# A helical minibinder against a Bacillaceae SHSP domain

The starting design is a 69-residue minibinder that rests its first and third helices against an SHSP domain-containing protein from Bacillaceae.

Target sequence: MKKKKQPQNQTLNFDLVEKWLENFFLDPLTSYFDQTQFQIDLYETEKQWIVEAILSEFEASEIKVFIEEKKLTISALQYPPTADQNKKMRSIEFPFLVTTQEVSAAFSNGILEIFISKTEKGSGKNRFITLP

Starting binder: SKEERAKVRAGKNLFRAIQRGAARGDVKREDVDAFLAVYDEILSDPNSSDFARRVMIRYYRVVVALLAQ

Computed backbone of the complex, before any changes:
């Protein structure tokens, strides 16, 4: 029995993801990290999930986005570092393999946007997402 | 759209301010008024996405519950 291919080939449970999104915003830990790190917002459209991070104190060159299996990590290191704050970081653990989806990013006006396609596939590999 | 996402973000920030105010027993009327304005704007716009409507309705229900306690 070869079962790994079918789950690996993305059985996206959109009802599960919708429930997860709703719970993300109500979780007290989300509010805590919004205040201590940076604010993240999650959006859903018909064709995409969209992650927005409010990083108005950073430049594009100071921001890195990494995806690893189900995890999306946003890191920002301000240069030159302040005396007590030299790095900000947050991770989002999705209920699906984000690496199997097409992912792109843009940064403008202090807002990082990360677009995760529901329909277009990515390489499946852990990777940094290029900021233009 | 970016404009819609910005409105939903504004609504979220106001929701969080109300939530913090409720925890302190000091909810500011201006925060509630501003939240309701964003809520009404999104819900009255026929072009608002289903997602934006659902999120704002969920925030609205929690705000009402917080103010009733």
């Amino acid at each position: 029995m070869k079962k790994k291919k079918q789950p690996q080939n993305q059985t996206l449970n959109f009802d599960l993801v919708e429930k997860w999104l709703e719970n993300f915003f109500l979780d007290p830990l989300t509010s805590y990290f919004d205040q201590t790190q940076f604010q993240i917002d999650l959006y859903e459209t018909e064709k995409q999930w969209i992650v927005e991070a409010i990083l108005s104190e950073f430049e594009a060159s100071e921001i890195k986005v990494f995806i690893e299996e189900k995890k999306l990590t946003i890191s920002a290191l301000q240069y030159p570092p302040t005396a007590d704050q030299n790095k900000k970081m947050r991770s989002i653990e999705f209920p699906f393999l984000v690496t199997t989806q097409e992912v792109s990013a843009a940064f403008s006006n202090g807002i990082l946007e990360i677009f995760i396609s529901k329909t277009e596939k990515g390489s499946g590999k852990n990777r940094f997402i290029t900021l233009p | 759209s970016k404009e819609e996402r910005a409105k939903v973000r504004a609504g979220k920030n106001l929701f969080r301010a109300i939530q913090r105010g409720a925890a302190r027993g000091d909810v500011k009327r201006e925060d509630v008024d501003a939240f309701l304005a964003v809520y009404d704007e999104i819900l009255s716009d026929p072009n608002s996405s289903d997602f934006a409507r659902r999120v704002m309705i969920r925030y609205y229900r929690v705000v009402v519950a917080l103010l009733a306690q």

Helix 1 lays a row of basic side chains across the target's sheet, around Asp41, Tyr43, Glu52 and Glu113, and continues toward the target's Ser31 and Asp34. Helix 3 sets Phe51 against the target's Tyr43 and Glu44 and points arginines at its helical Glu18 and Glu22. All structures and outcomes here are computed, with nothing measured in a laboratory. Each step mutates the best design so far, called the baseline.

## The charged face of helix 1

The first step is Arg5Gly/Tyr59Asp. Binder Arg5 lies against the target's Tyr43 and Ile50 and forms salt bridges with Glu52 and Glu113, while binder Tyr59 only grazes target Phe25. Given these mutations, the model would expect greatly diminished binding. It cannot place the variant reliably. Removing a positive charge and adding a negative one probably suits this acidic surface poorly, and glycine may also loosen the helix.

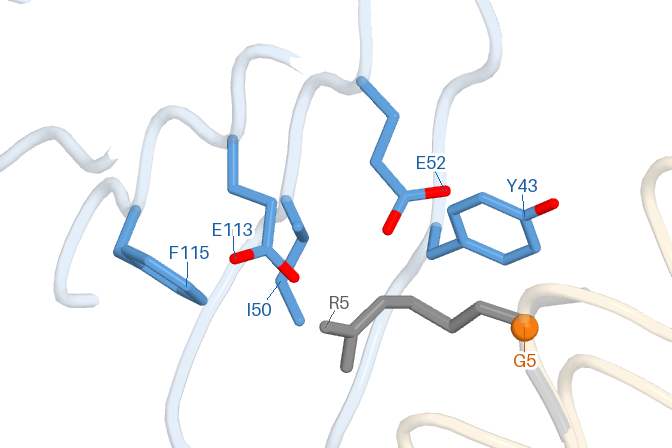
Arg5Gly overlaid on the earlier pose, with the old side chain gray, the new one orange, and target Tyr43, Ile50, Glu52 and Glu113 blue. Throughout, dashed lines are the polar contacts of just the one model drawn; only those that persist from model to model count as bonds in the text.

Next comes Arg9Gln/Arg16Gly. Binder Arg9 touches the target's Asp41 and Ile54 and pairs with Glu52; binder Arg16 reaches target Ser31, Asp34 and the Phe25 backbone. Following this change, the complex is predicted to be far less stable. Again no dependable pose emerges, plausibly because salt bridges are removed and glycine enters a helix.

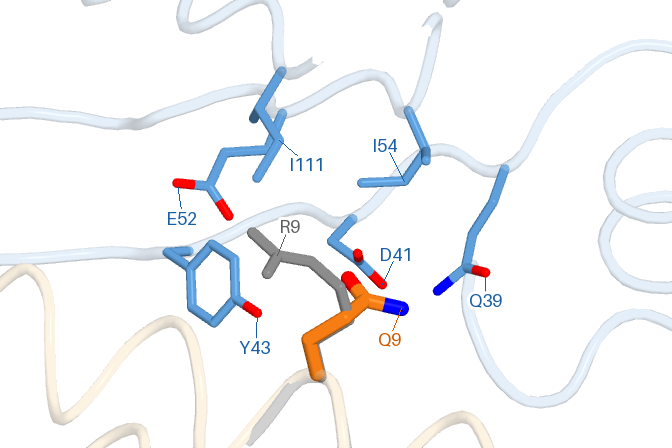
Arg9Gln overlaid on the earlier pose, near target Asp41, Glu52 and Ile54.

## Helix 3 and the surface around target Phe25

Arg16Gln/Arg58Met replaces arginines that pair with the target's Asp34 and Glu22, respectively. If you make these mutations, predicted binding goes up, and the variant becomes the baseline. Gln16 hydrogen-bonds to target Asp34, and Met58 spreads over target Glu22, Phe25 and Leu26. Binder Arg20 also gains a hydrogen bond to target Ser31. Covering nonpolar surface may be worth more here than the old salt bridges, though neither mutation is tested alone.

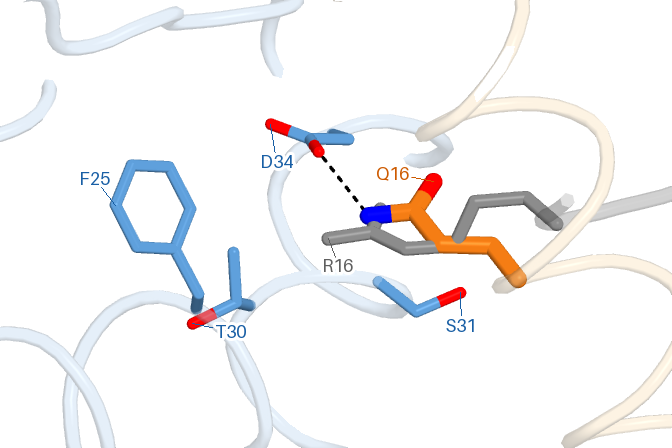
Arg16Gln beside target Phe25, Ser31 and Asp34.

Ser49Phe/Phe51Arg alters a loop serine with no lasting target contact and a ring that now sits among the target's Leu21, Phe25, Leu42, Tyr43 and Glu44. Given this pair, the model would expect much weaker binding. Phe49 finds no steady partner, and Arg51 retains only target Glu44. A charged side chain seems a poor filling for this largely hydrophobic pocket.

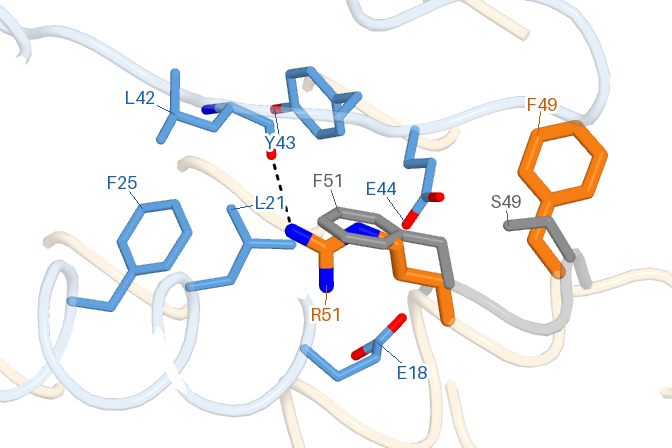
Phe51Arg and Ser49Phe, with target Leu21, Phe25, Tyr43 and Glu44.

Phe51Asn/Met58Ile changes the same ring, along with the methionine covering target Phe25 and Leu26. Following these mutations, the modelled complex is much less stable. Asn51 hydrogen-bonds to the target's Glu44 backbone but leaves Leu21, Phe25 and Leu42, and Ile58 also misses target Phe25. The new polar bond apparently cannot repay the lost packing.

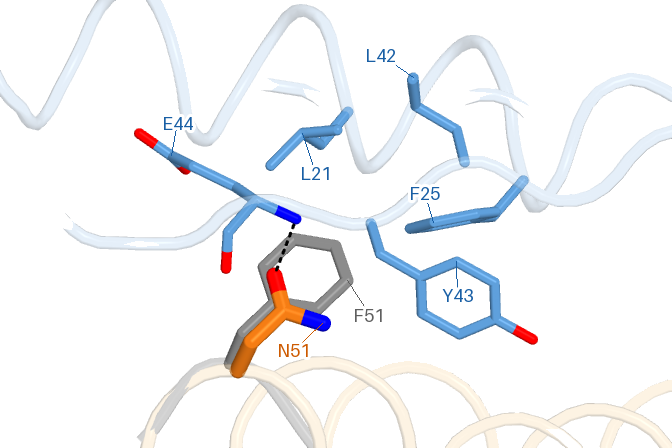
Phe51Asn among target Leu21, Phe25, Leu42, Tyr43 and Glu44.

## The end of helix 1 and the neighbouring pocket

In Gln19Arg/Leu43Met, the binder's glutamine bonds to the target's Leu26 backbone and touches Pro28, while its leucine has no regular partner on the target. If you make this change, predicted binding stays about level, and the baseline is kept. Arg19 preserves the backbone bond and Met43 stays out of contact, which may explain the tolerance.

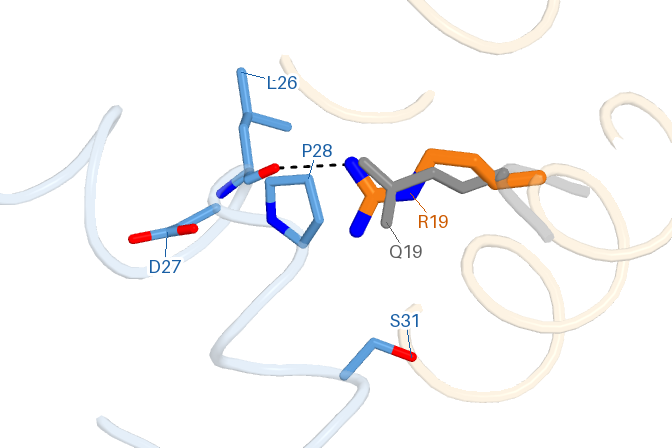
Gln19Arg near target Leu26, Asp27 and Pro28.

Gln16Lys/Val55Trp acts on the glutamine bonded to target Asp34 and a valine resting on target Phe25. Given these mutations, the model would expect sharply diminished binding. Lys16 turns to the target's backbone at Phe25 and Asp27. Trp55 reaches target Leu21 and Phe25, while binder Met58 loses Phe25. The bulky ring may crowd its neighbour, and giving up the Asp34 bond may add to the cost.

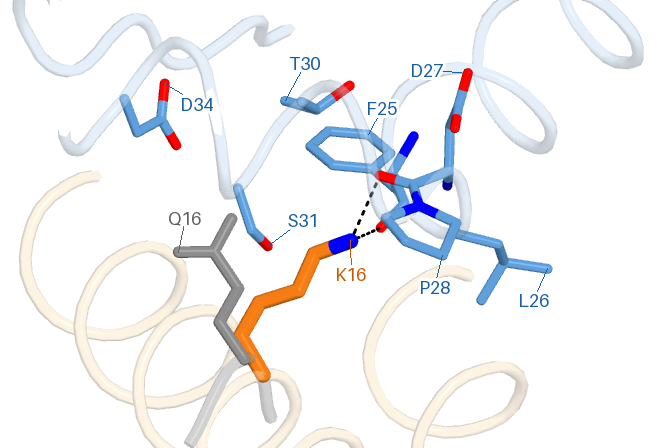
Gln16Lys with target Phe25, Asp27, Ser31 and Asp34.

Arg9Val/Phe51His removes an arginine paired with target Asp41 and Glu52 and exchanges the ring in the pocket. Following this step, the complex is predicted to be far less stable. Val9 touches only target Asp41. His51 bonds to the target's Leu42 and Glu44 backbone but no longer reaches Leu21. Lost charge pairing and a smaller, more polar ring could both contribute.

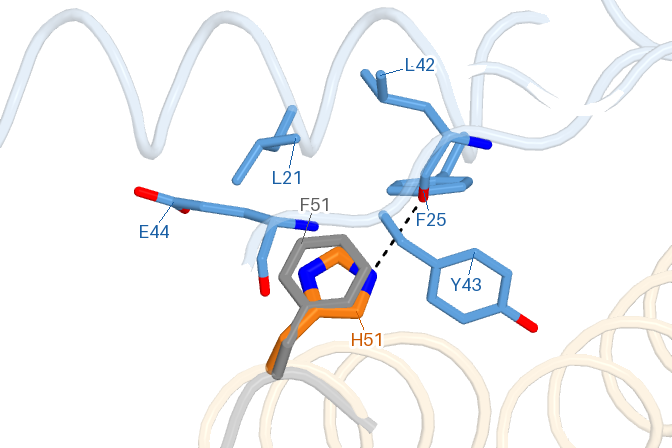
Phe51His among target Leu21, Phe25, Leu42 and Glu44.

Val8Tyr/Gln19Trp enlarges a valine on target Tyr43 and the glutamine bonded to target Leu26. If you make these mutations, computed binding goes down. Tyr8 adds contact with the target's Phe25 and Leu42 backbone, while Trp19 lies on target Leu26 and Pro28 without the old hydrogen bond. The contacts do not readily explain the decline.

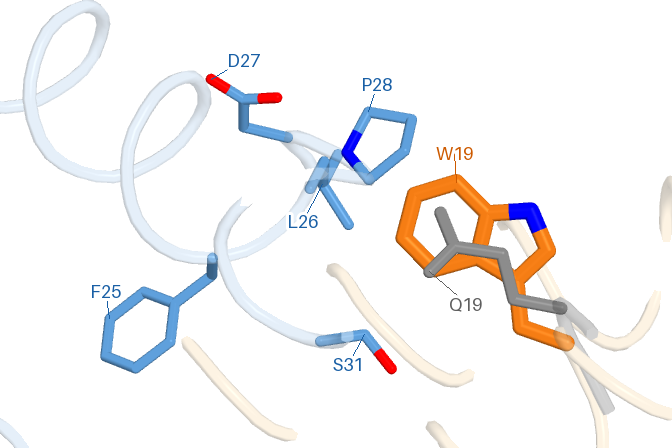
Gln19Trp beside target Leu26 and Pro28.

In Glu4Asp/Arg20Ser, binder Glu4 has no persistent target contact, whereas Arg20 bonds to the target's Ser31 and touches Gln35. Given this pair, the model would expect essentially unaltered binding, so the baseline stands. Neither new residue holds onto the target, suggesting that the Arg20 contacts are dispensable.

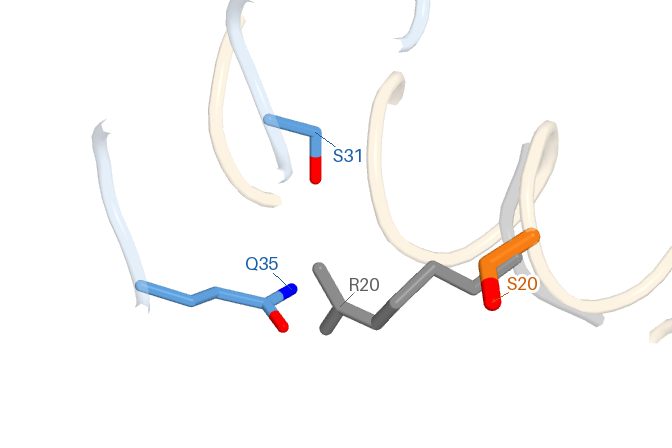
Arg20Ser near target Ser31 and Gln35.

## The start of helix 1 and the acidic sheet

Arg5Lys/Gln16Asn shortens the arginine paired with target Glu52 and Glu113 and the glutamine bonded to target Asp34. Following these mutations, the modelled complex is much less stable. Lys5 keeps the salt bridges, but Asn16 loses the Asp34 bond, and binder Gln19 releases the target's Leu26 backbone. Reach may matter even when the chemistry is conserved.

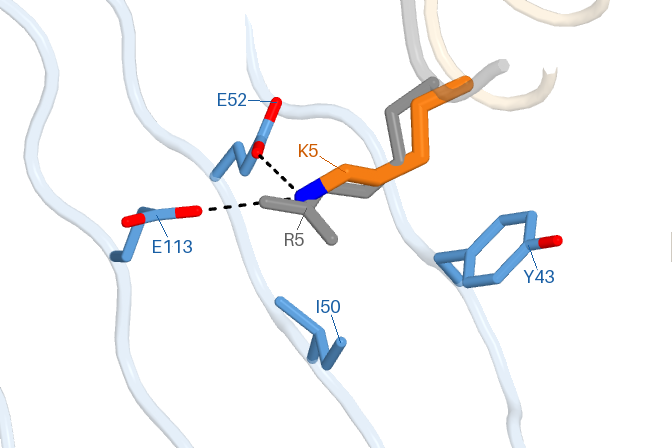
Arg5Lys with target Tyr43, Glu52 and Glu113.

Arg5Lys/Asn13Gln repeats the lysine and lengthens the asparagine that bonds to target Gln39. If you make this pair, predicted binding goes down. Both new residues keep their predecessors' partners, yet binder Met58 slips off target Phe25 and Leu26, perhaps through a shift in pose. The shared lysine is a suspect in both steps, though it is never isolated.

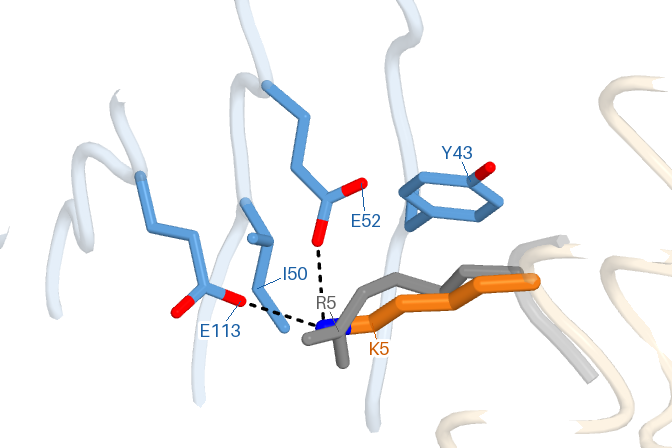
Arg5Lys against target Tyr43, Ile50, Glu52 and Glu113.

Lys2Leu/Met58Phe changes a lysine that just brushes target Glu113 and the methionine on target Glu22, Phe25 and Leu26. Given these mutations, the model would expect diminished binding. Leu2 makes no lasting contact, and Phe58 trades the target's Phe25 and Leu26 for Glu18 and Leu21. Position 58 seems to need a suitable shape as well as hydrophobicity.

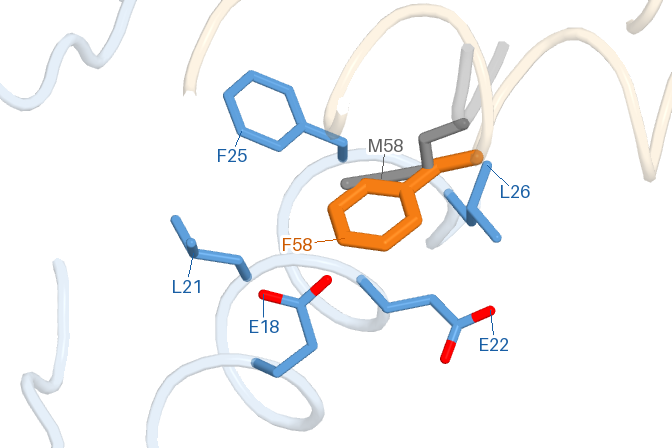
Met58Phe with target Glu18, Leu21, Glu22, Phe25 and Leu26.

Arg5Thr/Arg20His replaces one arginine on target Glu52 and Glu113 and another on target Ser31 and Gln35. Following this step, the complex is predicted to be less stable. Thr5 holds target Tyr43 but has no salt bridges, and His20 is out of contact. Since losing Arg20 is tolerated in Glu4Asp/Arg20Ser, position 5 is the likelier cause.

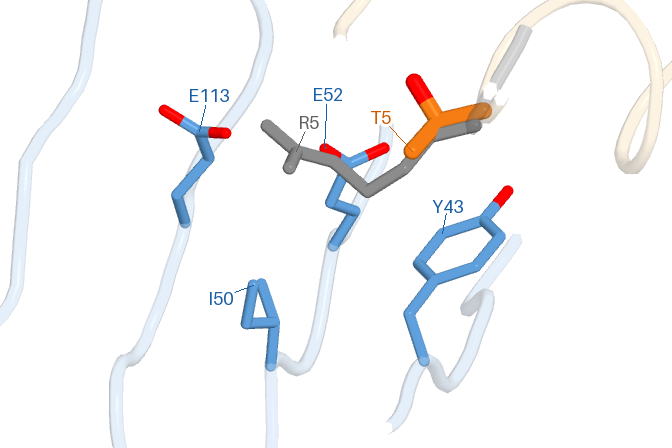
Arg5Thr beside target Tyr43, Glu52 and Glu113.

## The strand edge and its flanks

Phe51Tyr/Met58Ile adds a hydroxyl to the ring beside target Leu42 and replaces the methionine on target Phe25 and Leu26. If you make these mutations, modelled binding goes down. Tyr51 keeps the pocket contacts and hydrogen-bonds to the target's Leu42 backbone, while Ile58 again misses target Phe25. That points tentatively to the shorter, branched isoleucine.

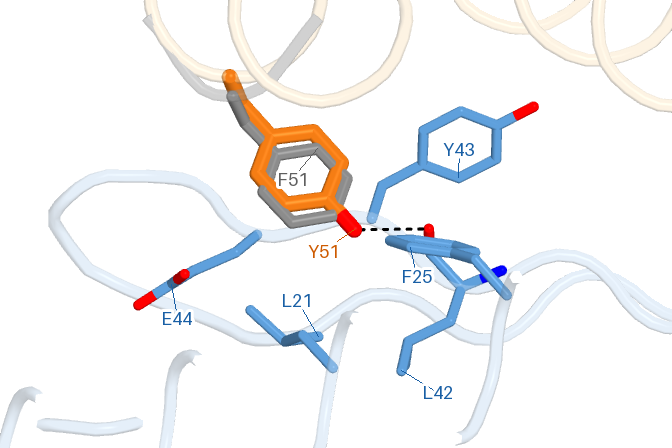
Phe51Tyr among target Leu21, Phe25, Leu42, Tyr43 and Glu44.

Lys2Arg/Gln19Glu changes the lysine skimming target Glu113 and the glutamine on target Leu26 and Pro28. Given this pair, the model would expect improved binding, and both mutations enter the baseline. Arg2 forms a salt bridge with target Glu113, while Glu19 only grazes target Leu26 and Ser31. The firmer charge pair is a plausible reason, although the two effects cannot be separated.

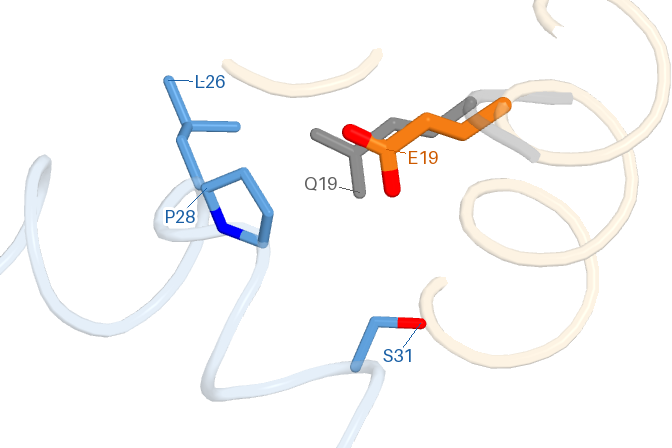
Gln19Glu near target Leu26, Pro28 and Ser31.

Phe51Tyr/Tyr59Leu revisits the pocket ring, together with a tyrosine now lying on target Phe25 and Leu26. Following these mutations, the complex is predicted to be more stable, and both are carried forward. Tyr51 again fills the pocket and bonds to the target's Leu42 backbone. Leu59 makes only light contact, and binder Lys12 settles onto target Phe24 and Phe25. The added hydrogen bond may pay off with Met58 retained, or the smaller Leu59 may ease the fit.

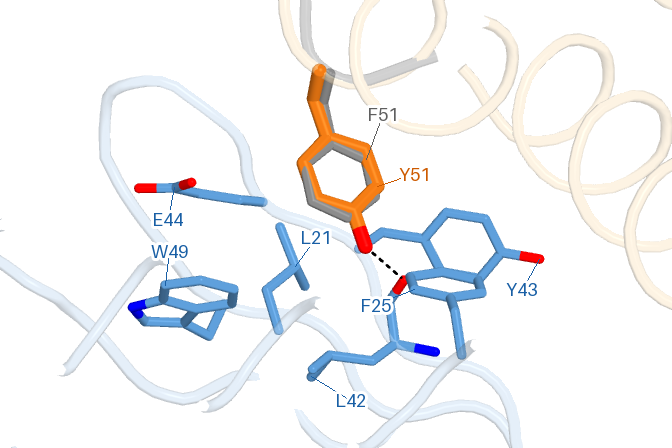
Phe51Tyr with target Leu21, Phe25, Leu42, Tyr43 and Trp49.

In Lys12Thr/Asn13Asp, the binder's lysine pairs with target Asp34 and Asp41, bonds to the Ile40 backbone and lies on Phe24 and Phe25; its asparagine bonds to target Gln39. If you make this change, predicted binding falls steeply, and the baseline is kept. Thr12 retains only target Phe25. Asp13 keeps its hydrogen bond, but the pair removes salt bridges and adds negative charge near target carboxylates, which probably explains the loss.

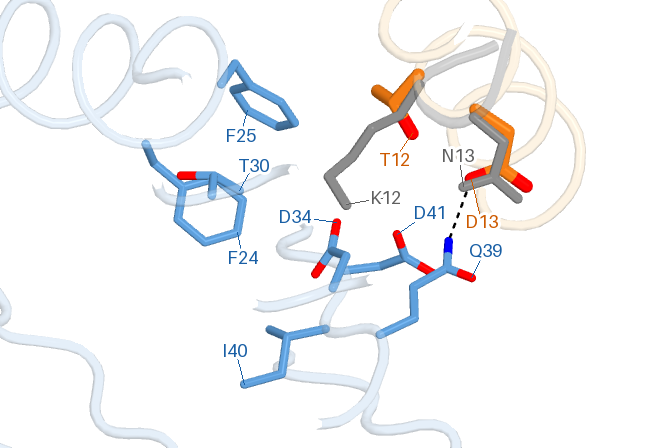
Lys12Thr and Asn13Asp with target Phe25, Asp34, Gln39, Ile40 and Asp41.

## The whole interface

The best design carries Lys2Arg/Arg16Gln/Gln19Glu/Phe51Tyr/Arg58Met/Tyr59Leu and is predicted to bind far better than the start.

Final binder: SREERAKVRAGKNLFQAIERGAARGDVKREDVDAFLAVYDEILSDPNSSDYARRVMIMLYRVVVALLAQ

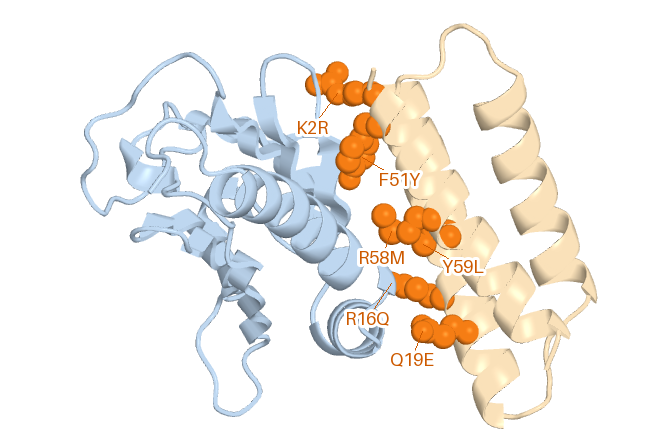
The final complex, with the target pale blue, the binder pale orange and side chains that differ from the start as orange spheres.

Along binder helix 1, the predictions favor long, positive side chains: Arg2, Arg5 and Arg9 facing the target's Glu113 and Glu52, and Lys12 between its Asp34 and Asp41. At binder position 16 they favor glutamine, which reaches target Asp34 where asparagine does not.

On helix 3, they favor a large aromatic ring at position 51, with tyrosine able to fill the pocket and also bond to the target's Leu42 backbone. At position 58 they favor flexible methionine, which covers both Phe25 and Leu26 of the target. Binder positions 4, 20 and 43 appear tolerant of the changes tried, and position 19 accepts arginine or glutamate.

Because the mutations come in pairs, these preferences remain inferences. The predictions argue against stripping positive charge from binder positions 5, 9 and 12, putting glycine in helix 1, placing arginine, asparagine or histidine at 51, or using isoleucine or phenylalanine at 58. Variants with bulky aromatics at 8, 19 or 55 also fare worse in the model, even where they gain contacts.